User: How does an antibody grip a surface that mixes charged arginines, which need polar partners, with exposed valine, proline and aromatic rings, which favor burial? That is the problem at this site on putative comE operon protein 1 from Oceanococcus atlanticus.

The target, possibly one domain of the protein: MLLAVLIHTWVWAAPVNINTASRERLDEELSGIGSVLADRIVRYREAHGPFRSPDEIQNVPYIGVKTFEKNRQRIQVQD

The starting antibody Fv: VH: EVQLVESGGGLVKPGGSLKLSCAASGFTFSSHYMSWVRQTPEKRLEWVAMINPVTGFPYYPDSVKGRFTISRDNAKNTLYLQMSSLRSEDTAMYYCARNTEDGALDYWGQGTLVTVSS VL: DIQMTQSPASQSASLGESVTITCLASQTILYVLAWYQQKPGKSPQLLIYAASNLADGVPSRFSGSGSGTKFSFKISSLQAEDFVSYYCQQNLHGIITFGGGTKLEIK

In silico complex, binder last:
Amino acid sequence: MLLAVLIHTWVWAAPVNINTASRERLDEELSGIGSVLADRIVRYREAHGPFRSPDEIQNVPYIGVKTFEKNRQRIQVQD
Amino acid sequence: EVQLVESGGGLVKPGGSLKLSCAASGFTFSSHYMSWVRQTPEKRLEWVAMINPVTGFPYYPDSVKGRFTISRDNAKNTLYLQMSSLRSEDTAMYYCARNTEDGALDYWGQGTLVTVSS
Amino acid sequence: DIQMTQSPASQSASLGESVTITCLASQTILYVLAWYQQKPGKSPQLLIYAASNLADGVPSRFSGSGSGTKFSFKISSLQAEDFVSYYCQQNLHGIITFGGGTKLEIK
């Protein structure tokens, strides 16, 4: 019981690596990121190289401060 | 009322340089993506640059990448386009435009004419 | 780059008729498409954004539809001021491209 609760809590809080996550996972996992913005994330990293910091996601067209802040604790650029 | 006023166009020889300015008023300039769009003598519309309002990150098509530089001065409510290595196909009316979150251009200036001719 | 093929390049019509202009994208642009009107000697003006939404102050006789690769723009009950040029535009991922334009002429 206690171990299962800790595992479930950890899984629910798991970060998303925006350099490696698929378009589908970005869409599903990040709040306020739908199919258009998820596609823009993937195309940005293909065109400009990997994100160097989580806040660089704001260079993706129309991912702004509110969307970044909603996802700040989940976004990572390295595992 | 939203106003965008371009200036700095003129006649320039191939290989030359020119810097365009766009004075913005009537809105919070620092919160908007801004673009430069040109219209050729054949009436084709071609986007040439866009700039992020917060980070200043620029976006360009391949046709001008490396030759054009978009920049902004949020304190002066001014957008710039530095053009270099100009070619005859860069001859156009250059418009400053405001981007929306939906990827459209909701306000355009009157344009400034750039003519590249030998 | 995403190419936008706009058709027809020109079209004649009479007052009160309806016309439809199309844009085809070379790859999916989801719904990220806008339509512009340009009167002679003036800069373009936004009519439709996100494929189907009217911009502020645009009359309801203008409409847009479509998603993916095929988009339509319709003017119902043509008025004299509508006989000008129209352009589509996509902006899926920060690289903007326009259709070649359609000139609408009065018959």

Expert: It has to cover the nonpolar patches while leaving polar groups their hydrogen bonds. Every structure and outcome here is computed, with no experimental confirmation. Numbering runs sequentially along each chain, and each mutant is compared with the working design, meaning the best so far.

User: What happens on changing heavy phenylalanine 57 to aspartate and light leucine 92 to aspartate?

Expert: Heavy Phe57 rests against target Tyr44, His48 and Asn59, while the backbone of light Leu92 hydrogen-bonds to target Arg40. The pair is predicted to be severely damaging. No reliable binding arrangement emerges. A small charged group probably replaces the ring poorly, though either substitution could contribute.

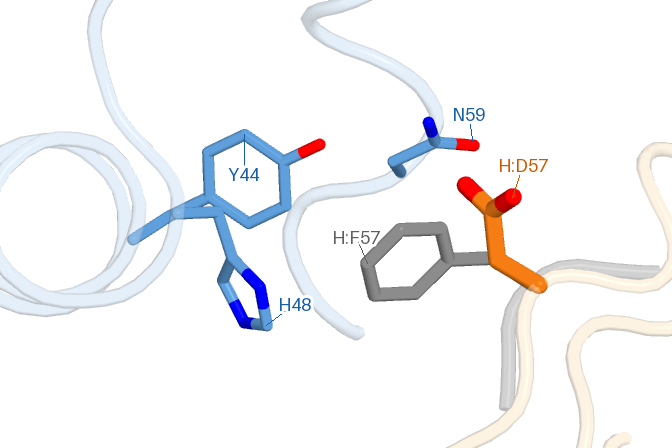
Heavy phenylalanine 57 to aspartate, overlaid on the earlier pose, with the old side chain gray, the new one orange, and target Tyr44, His48 and Asn59 blue. The close-ups each come from a single predicted structure, whose polar contacts are dashed; the text counts only contacts that most of the models share.

User: And heavy phenylalanine 57 to serine with heavy threonine 100 to leucine?

Expert: Heavy Phe57 covers that same patch, and the heavy Thr100 backbone hydrogen-bonds to target Tyr62. This mutant is expected to reduce affinity greatly. Its placement is uncertain, but serine is plausibly too small and polar to stand in for the ring.

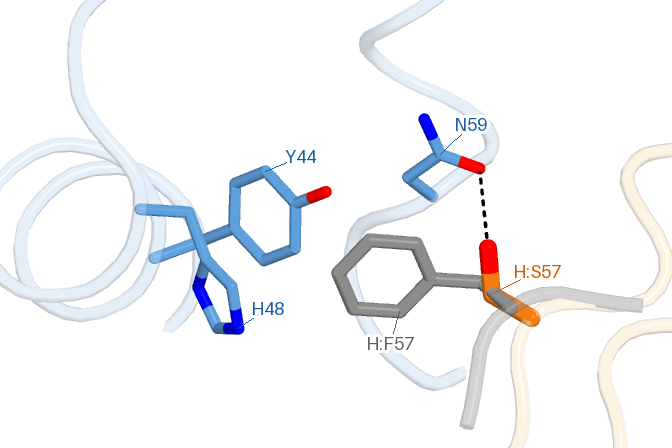
Heavy phenylalanine 57 to serine, beside target Tyr44, His48 and Asn59.

User: What about light leucine 30 to aspartate and light leucine 92 to threonine?

Expert: Light Leu30 touches target Ser35 and Val36, and light Leu92 has its backbone bond to target Arg40. The mutant is inferior by the score and lacks a dependable pose. One possible cost is putting a carboxylate, which prefers water, beside a nonpolar valine.

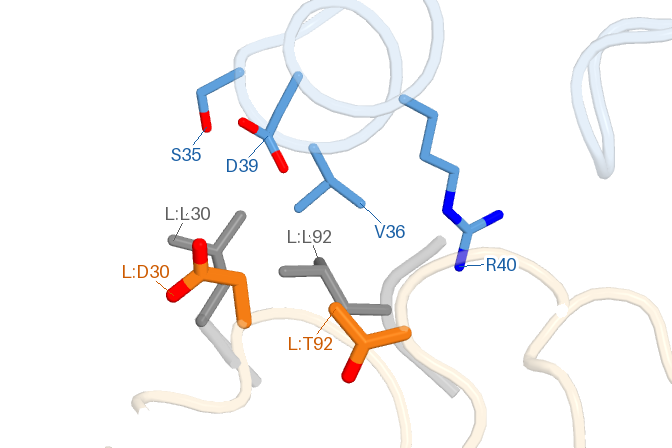
Light leucine 30 to aspartate and leucine 92 to threonine, with target Ser35, Val36, Asp39 and Arg40.

User: How does heavy phenylalanine 57 to tryptophan fare with heavy tyrosine 59 to isoleucine?

Expert: Near the patch under heavy Phe57, heavy Tyr59 lies against target Pro61 and hydrogen-bonds to the backbone of target Asn59. A large reduction in affinity is expected. The new contacts are unresolved. Tryptophan may be too bulky, or branched isoleucine may fit poorly against the proline.

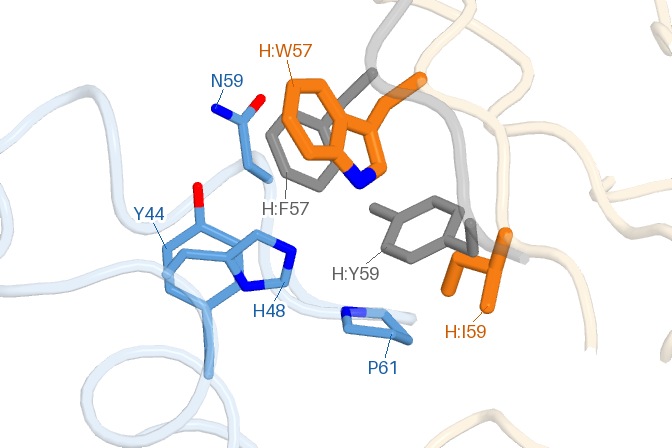
Heavy phenylalanine 57 to tryptophan and tyrosine 59 to isoleucine, with target Tyr44, His48, Asn59 and Pro61.

User: What of heavy phenylalanine 57 to valine and light leucine 92 to proline?

Expert: The old residues supply the ring contact with target Tyr44 and His48 and the backbone bond to target Arg40. Replacing them is predicted to be highly damaging, leaving no trustworthy pose. Valine has less reach, and proline could distort the light-chain loop.

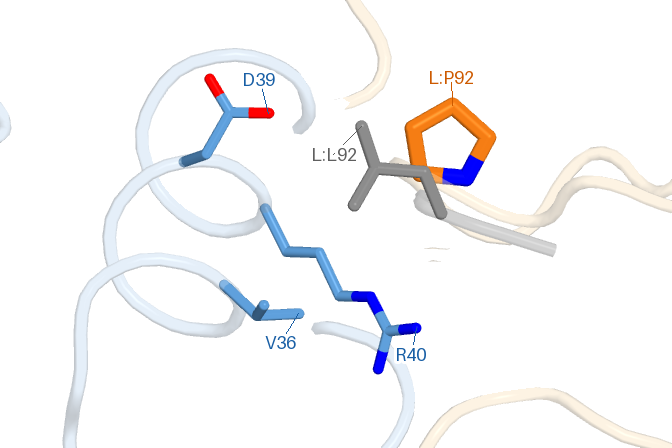
Light leucine 92 to proline, near target Val36, Asp39 and Arg40.

User: Suppose the substitutions are light leucine 92 to arginine and light glycine 94 to arginine?

Expert: Light Leu92 bonds to target Arg40 through its backbone, and light Gly94 only grazes target Pro61. By the score, this mutant is far inferior. It cannot be placed reliably. Added positive charge may repel target Arg40 and Arg43, and the loop may need glycine's flexibility.

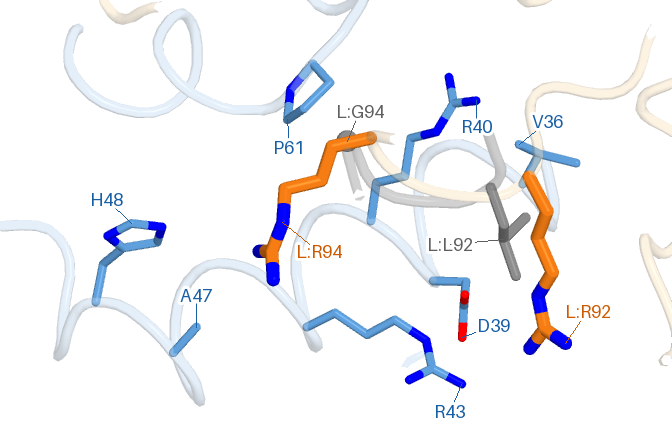
Light leucine 92 to arginine and glycine 94 to arginine, with target residues including Asp39, Arg40, Arg43 and Pro61.

User: What does heavy tyrosine 59 to methionine do alone?

Expert: The tyrosine contacts target Pro61 and bonds to the target Asn59 backbone. The substitution is predicted to be tolerated, with about the same result, and is not carried forward. Methionine keeps the proline contact but loses the hydrogen bond, while the heavy Asn99 backbone gains one to target Tyr62. Packing may matter more here than the hydroxyl, or the new bond may compensate.

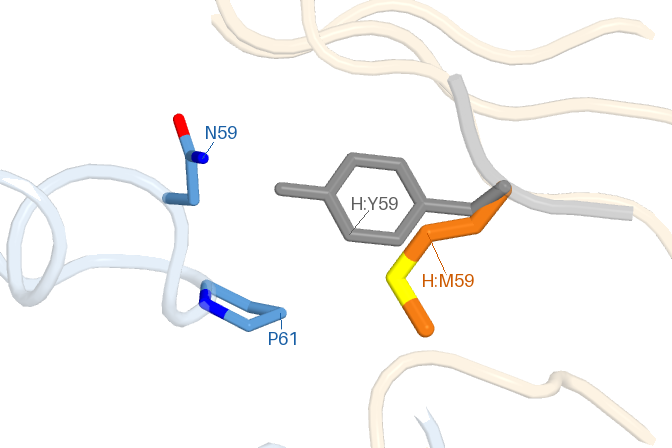
Heavy tyrosine 59 to methionine, beside target Asn59 and Pro61.

User: And light valine 32 to threonine?

Expert: Light Val32 sits against target Val36. This substitution is expected to enhance affinity and enters the working design. Threonine, similar in shape but carrying a hydroxyl, preserves that contact. Elsewhere, heavy Val54 meets target Val65 and heavy Asn99 hydrogen-bonds to target Tyr62, while heavy Glu101 loses its packing against that tyrosine. The local contact does not explain the gain, which may reflect a shift in how the antibody sits.

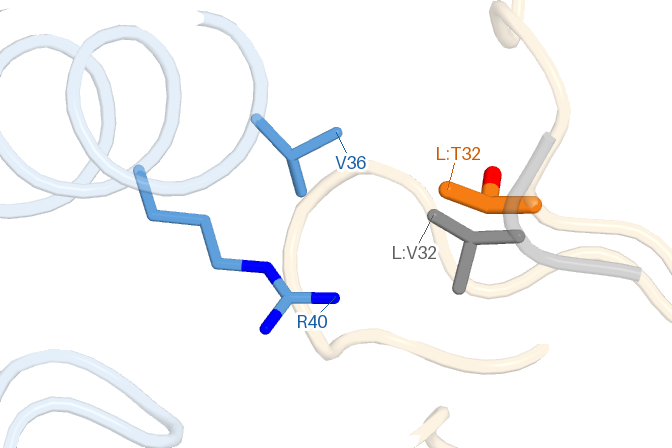
Light valine 32 to threonine, with target Val36 and Arg40.

User: How about heavy phenylalanine 57 to glutamine with light leucine 92 to glutamate?

Expert: Heavy Phe57 still covers target Tyr44, His48 and Asn59, and light Leu92 still bonds to target Arg40. The mutant is predicted to be very damaging, with no settled pose. Glutamate could in principle pair with arginine, but any such benefit appears outweighed, perhaps by losing the ring.

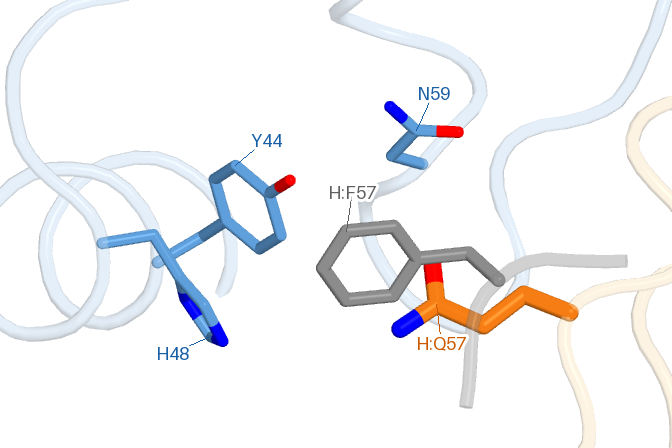
Heavy phenylalanine 57 to glutamine, near target Tyr44, His48 and Asn59.

User: And heavy phenylalanine 57 to arginine with light leucine 92 to proline?

Expert: The same ring contacts and backbone bond are involved. Affinity is expected to fall sharply. The geometry is uncertain, but partly burying a charge and constraining the loop are both plausible costs.

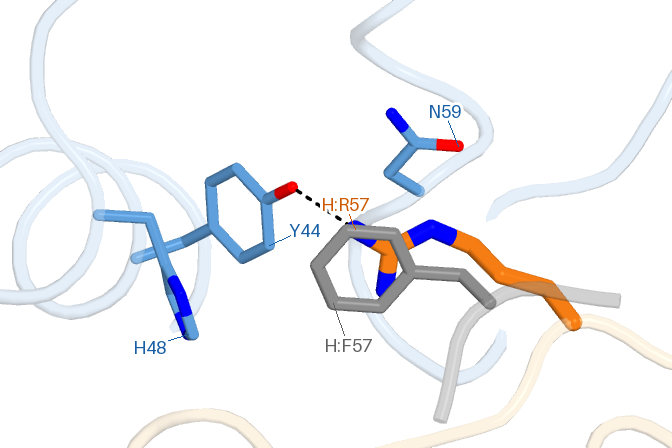
Heavy phenylalanine 57 to arginine, with target Tyr44, His48 and Asn59.

User: What follows from heavy asparagine 99 to aspartate and heavy glutamate 101 to glycine?

Expert: Heavy Asn99 hydrogen-bonds to target Tyr62, which heavy Glu101 now merely brushes. The pair is predicted to be advantageous, and both join the working design. Heavy Asp99 bonds to the tyrosine and also packs against it, heavy Gly101 hardly touches it, and the heavy Thr100 backbone bond disappears. A carboxylate may be a better acceptor for the tyrosine hydroxyl, or glycine may let the loop settle; their effects cannot be separated.

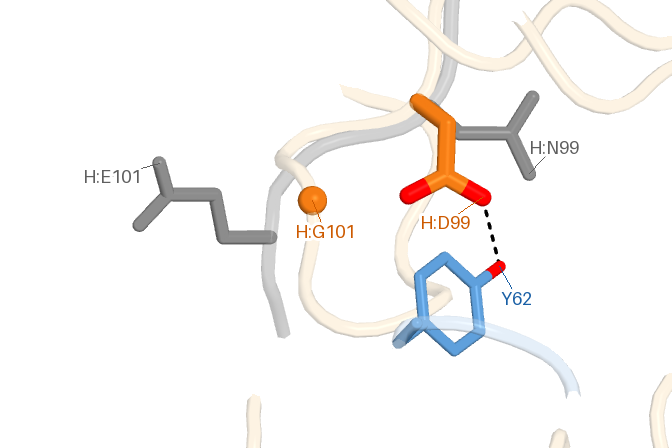
Heavy asparagine 99 to aspartate and glutamate 101 to glycine, beside target Tyr62.

User: What about heavy proline 58 to lysine and heavy threonine 100 to asparagine?

Expert: Neither residue consistently touches the target in the working design. The mutant is superior by the score, so both substitutions are kept. The new residues make no lasting contact either, leaving the gain unexplained, although altered loop shape is a possibility.

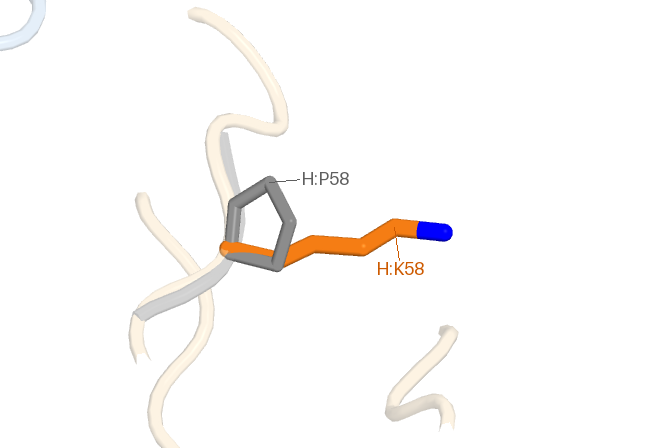
Heavy proline 58 to lysine, with no target residue close enough to draw.

User: How do heavy tyrosine 33 to threonine and heavy asparagine 52 to glycine fare?

Expert: Heavy Tyr33 lies against target Pro61 and Tyr62 and bonds to the latter's backbone. Heavy Asn52 bonds to the backbone of target Gln58. Together the substitutions are expected to reduce affinity substantially. No convincing pose remains, probably because the shorter residues cannot reach those partners.

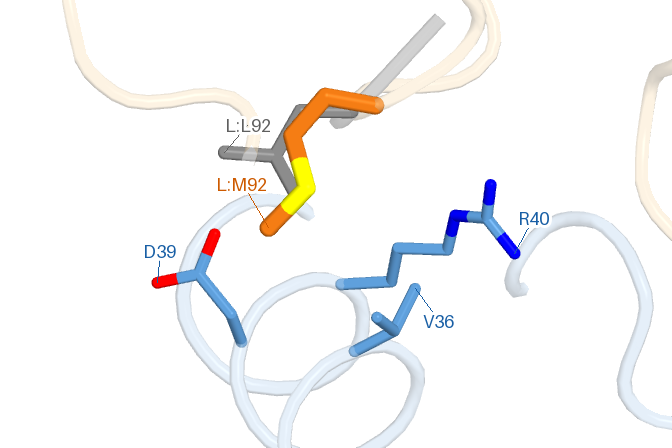
Light leucine 92 to methionine, near target Val36, Asp39 and Arg40.

User: That leucine-to-methionine substitution belongs to a separate mutant, which precedes the heavy 33 and 52 pair on the same working design. What happens with heavy phenylalanine 57 to leucine and light leucine 92 to methionine?

Expert: Heavy Phe57 spans target Tyr44, His48 and Asn59, and light Leu92 bonds to target Arg40. The mutant is far inferior by the score. Light Met92 keeps the backbone bond and adds contacts with target Val36 and Asp39, but heavy Leu57 reaches only target Asn59. Lost aromatic packing is the likelier cause.

User: So which change follows that one?

Expert: The heavy 33 and 52 pair just described, and neither mutant is carried forward.

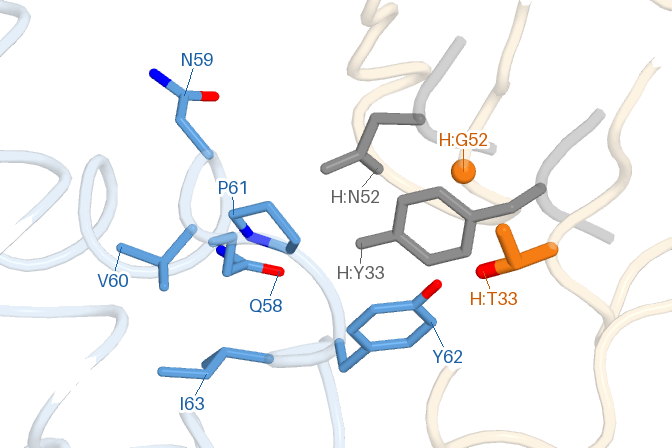
Heavy tyrosine 33 to threonine and asparagine 52 to glycine, with target residues Gln58 through Ile63.

User: And heavy tyrosine 59 to arginine with heavy glycine 103 to leucine?

Expert: Heavy Tyr59 engages target Asn59 and Pro61, while heavy Gly103 skims target Tyr62. This pair is predicted to be severely damaging, and its contacts are unresolved. Arginine may suit the proline less well than tyrosine or methionine does, or leucine may crowd the loop.

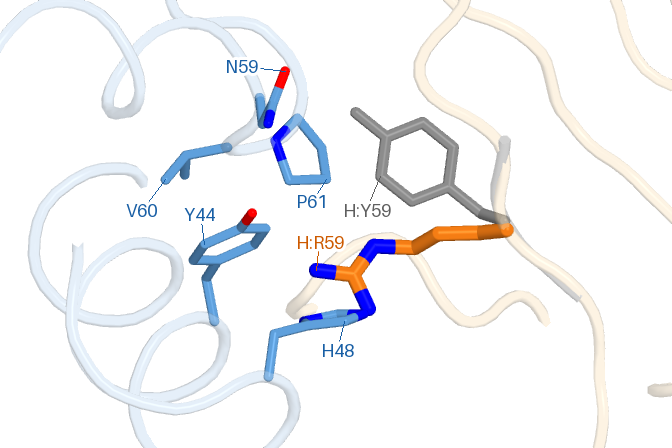
Heavy tyrosine 59 to arginine, overlaid on the earlier pose, with target Tyr44, His48, Asn59, Val60 and Pro61.

User: What about heavy methionine 50 to alanine and light threonine 32 to isoleucine?

Expert: Heavy Met50 touches target Tyr62, and light Thr32 touches target Val36. A large loss of affinity is expected. Light Ile32 retains its contact, but heavy Ala50 no longer steadily meets the target. A gap beside the tyrosine is a likely cost, though isoleucine's bulk or missing hydroxyl could contribute.

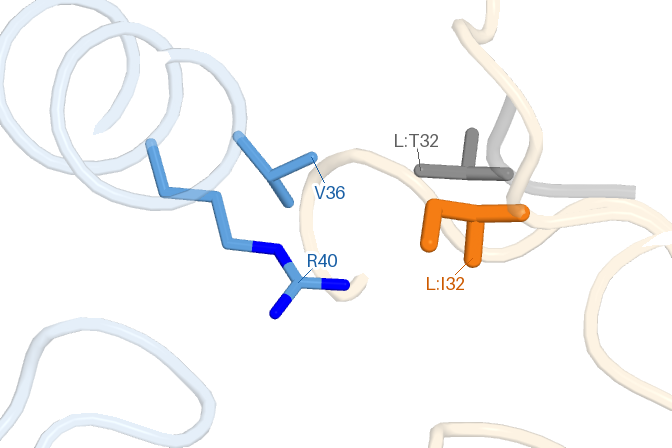
Light threonine 32 to isoleucine, with target Val36 and Arg40.

User: Which design is best overall?

Expert: It combines light valine 32 to threonine with heavy proline 58 to lysine, asparagine 99 to aspartate, threonine 100 to asparagine and glutamate 101 to glycine. It is far superior to the start by the score, with a confidently predicted interface.

Its sequence: VH: EVQLVESGGGLVKPGGSLKLSCAASGFTFSSHYMSWVRQTPEKRLEWVAMINPVTGFKYYPDSVKGRFTISRDNAKNTLYLQMSSLRSEDTAMYYCARDNGDGALDYWGQGTLVTVSS VL: DIQMTQSPASQSASLGESVTITCLASQTILYTLAWYQQKPGKSPQLLIYAASNLADGVPSRFSGSGSGTKFSFKISSLQAEDFVSYYCQQNLHGIITFGGGTKLEIK

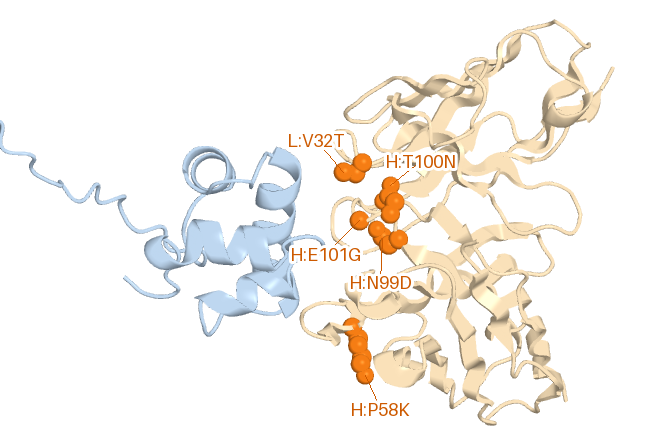
The final complex, with the target pale blue, the binder pale orange and side chains differing from the start as orange spheres.

User: What does this target want from a binder?

Expert: The predictions favor phenylalanine at heavy 57 against target Tyr44 and His48, although every replacement comes with a second substitution. Around target Pro61 and Tyr62, they favor aromatic heavy Tyr33, nonpolar heavy Met50, tyrosine or methionine at heavy 59, and the acceptor heavy Asp99 together with Gly101. Polar heavy Asn52 and Thr55 bond to target Gln58 and Asn59.

On the light chain, they favor Leu30, Tyr31 and a compact Thr32 over target Val36, the backbones of light 91 and 92 presented to target Arg40, and light His93 against target Arg43. With the same caution about paired substitutions, they argue against shrinking the packing residues, putting charge on nonpolar contacts, replacing light Leu92, or adding arginines near the target's own.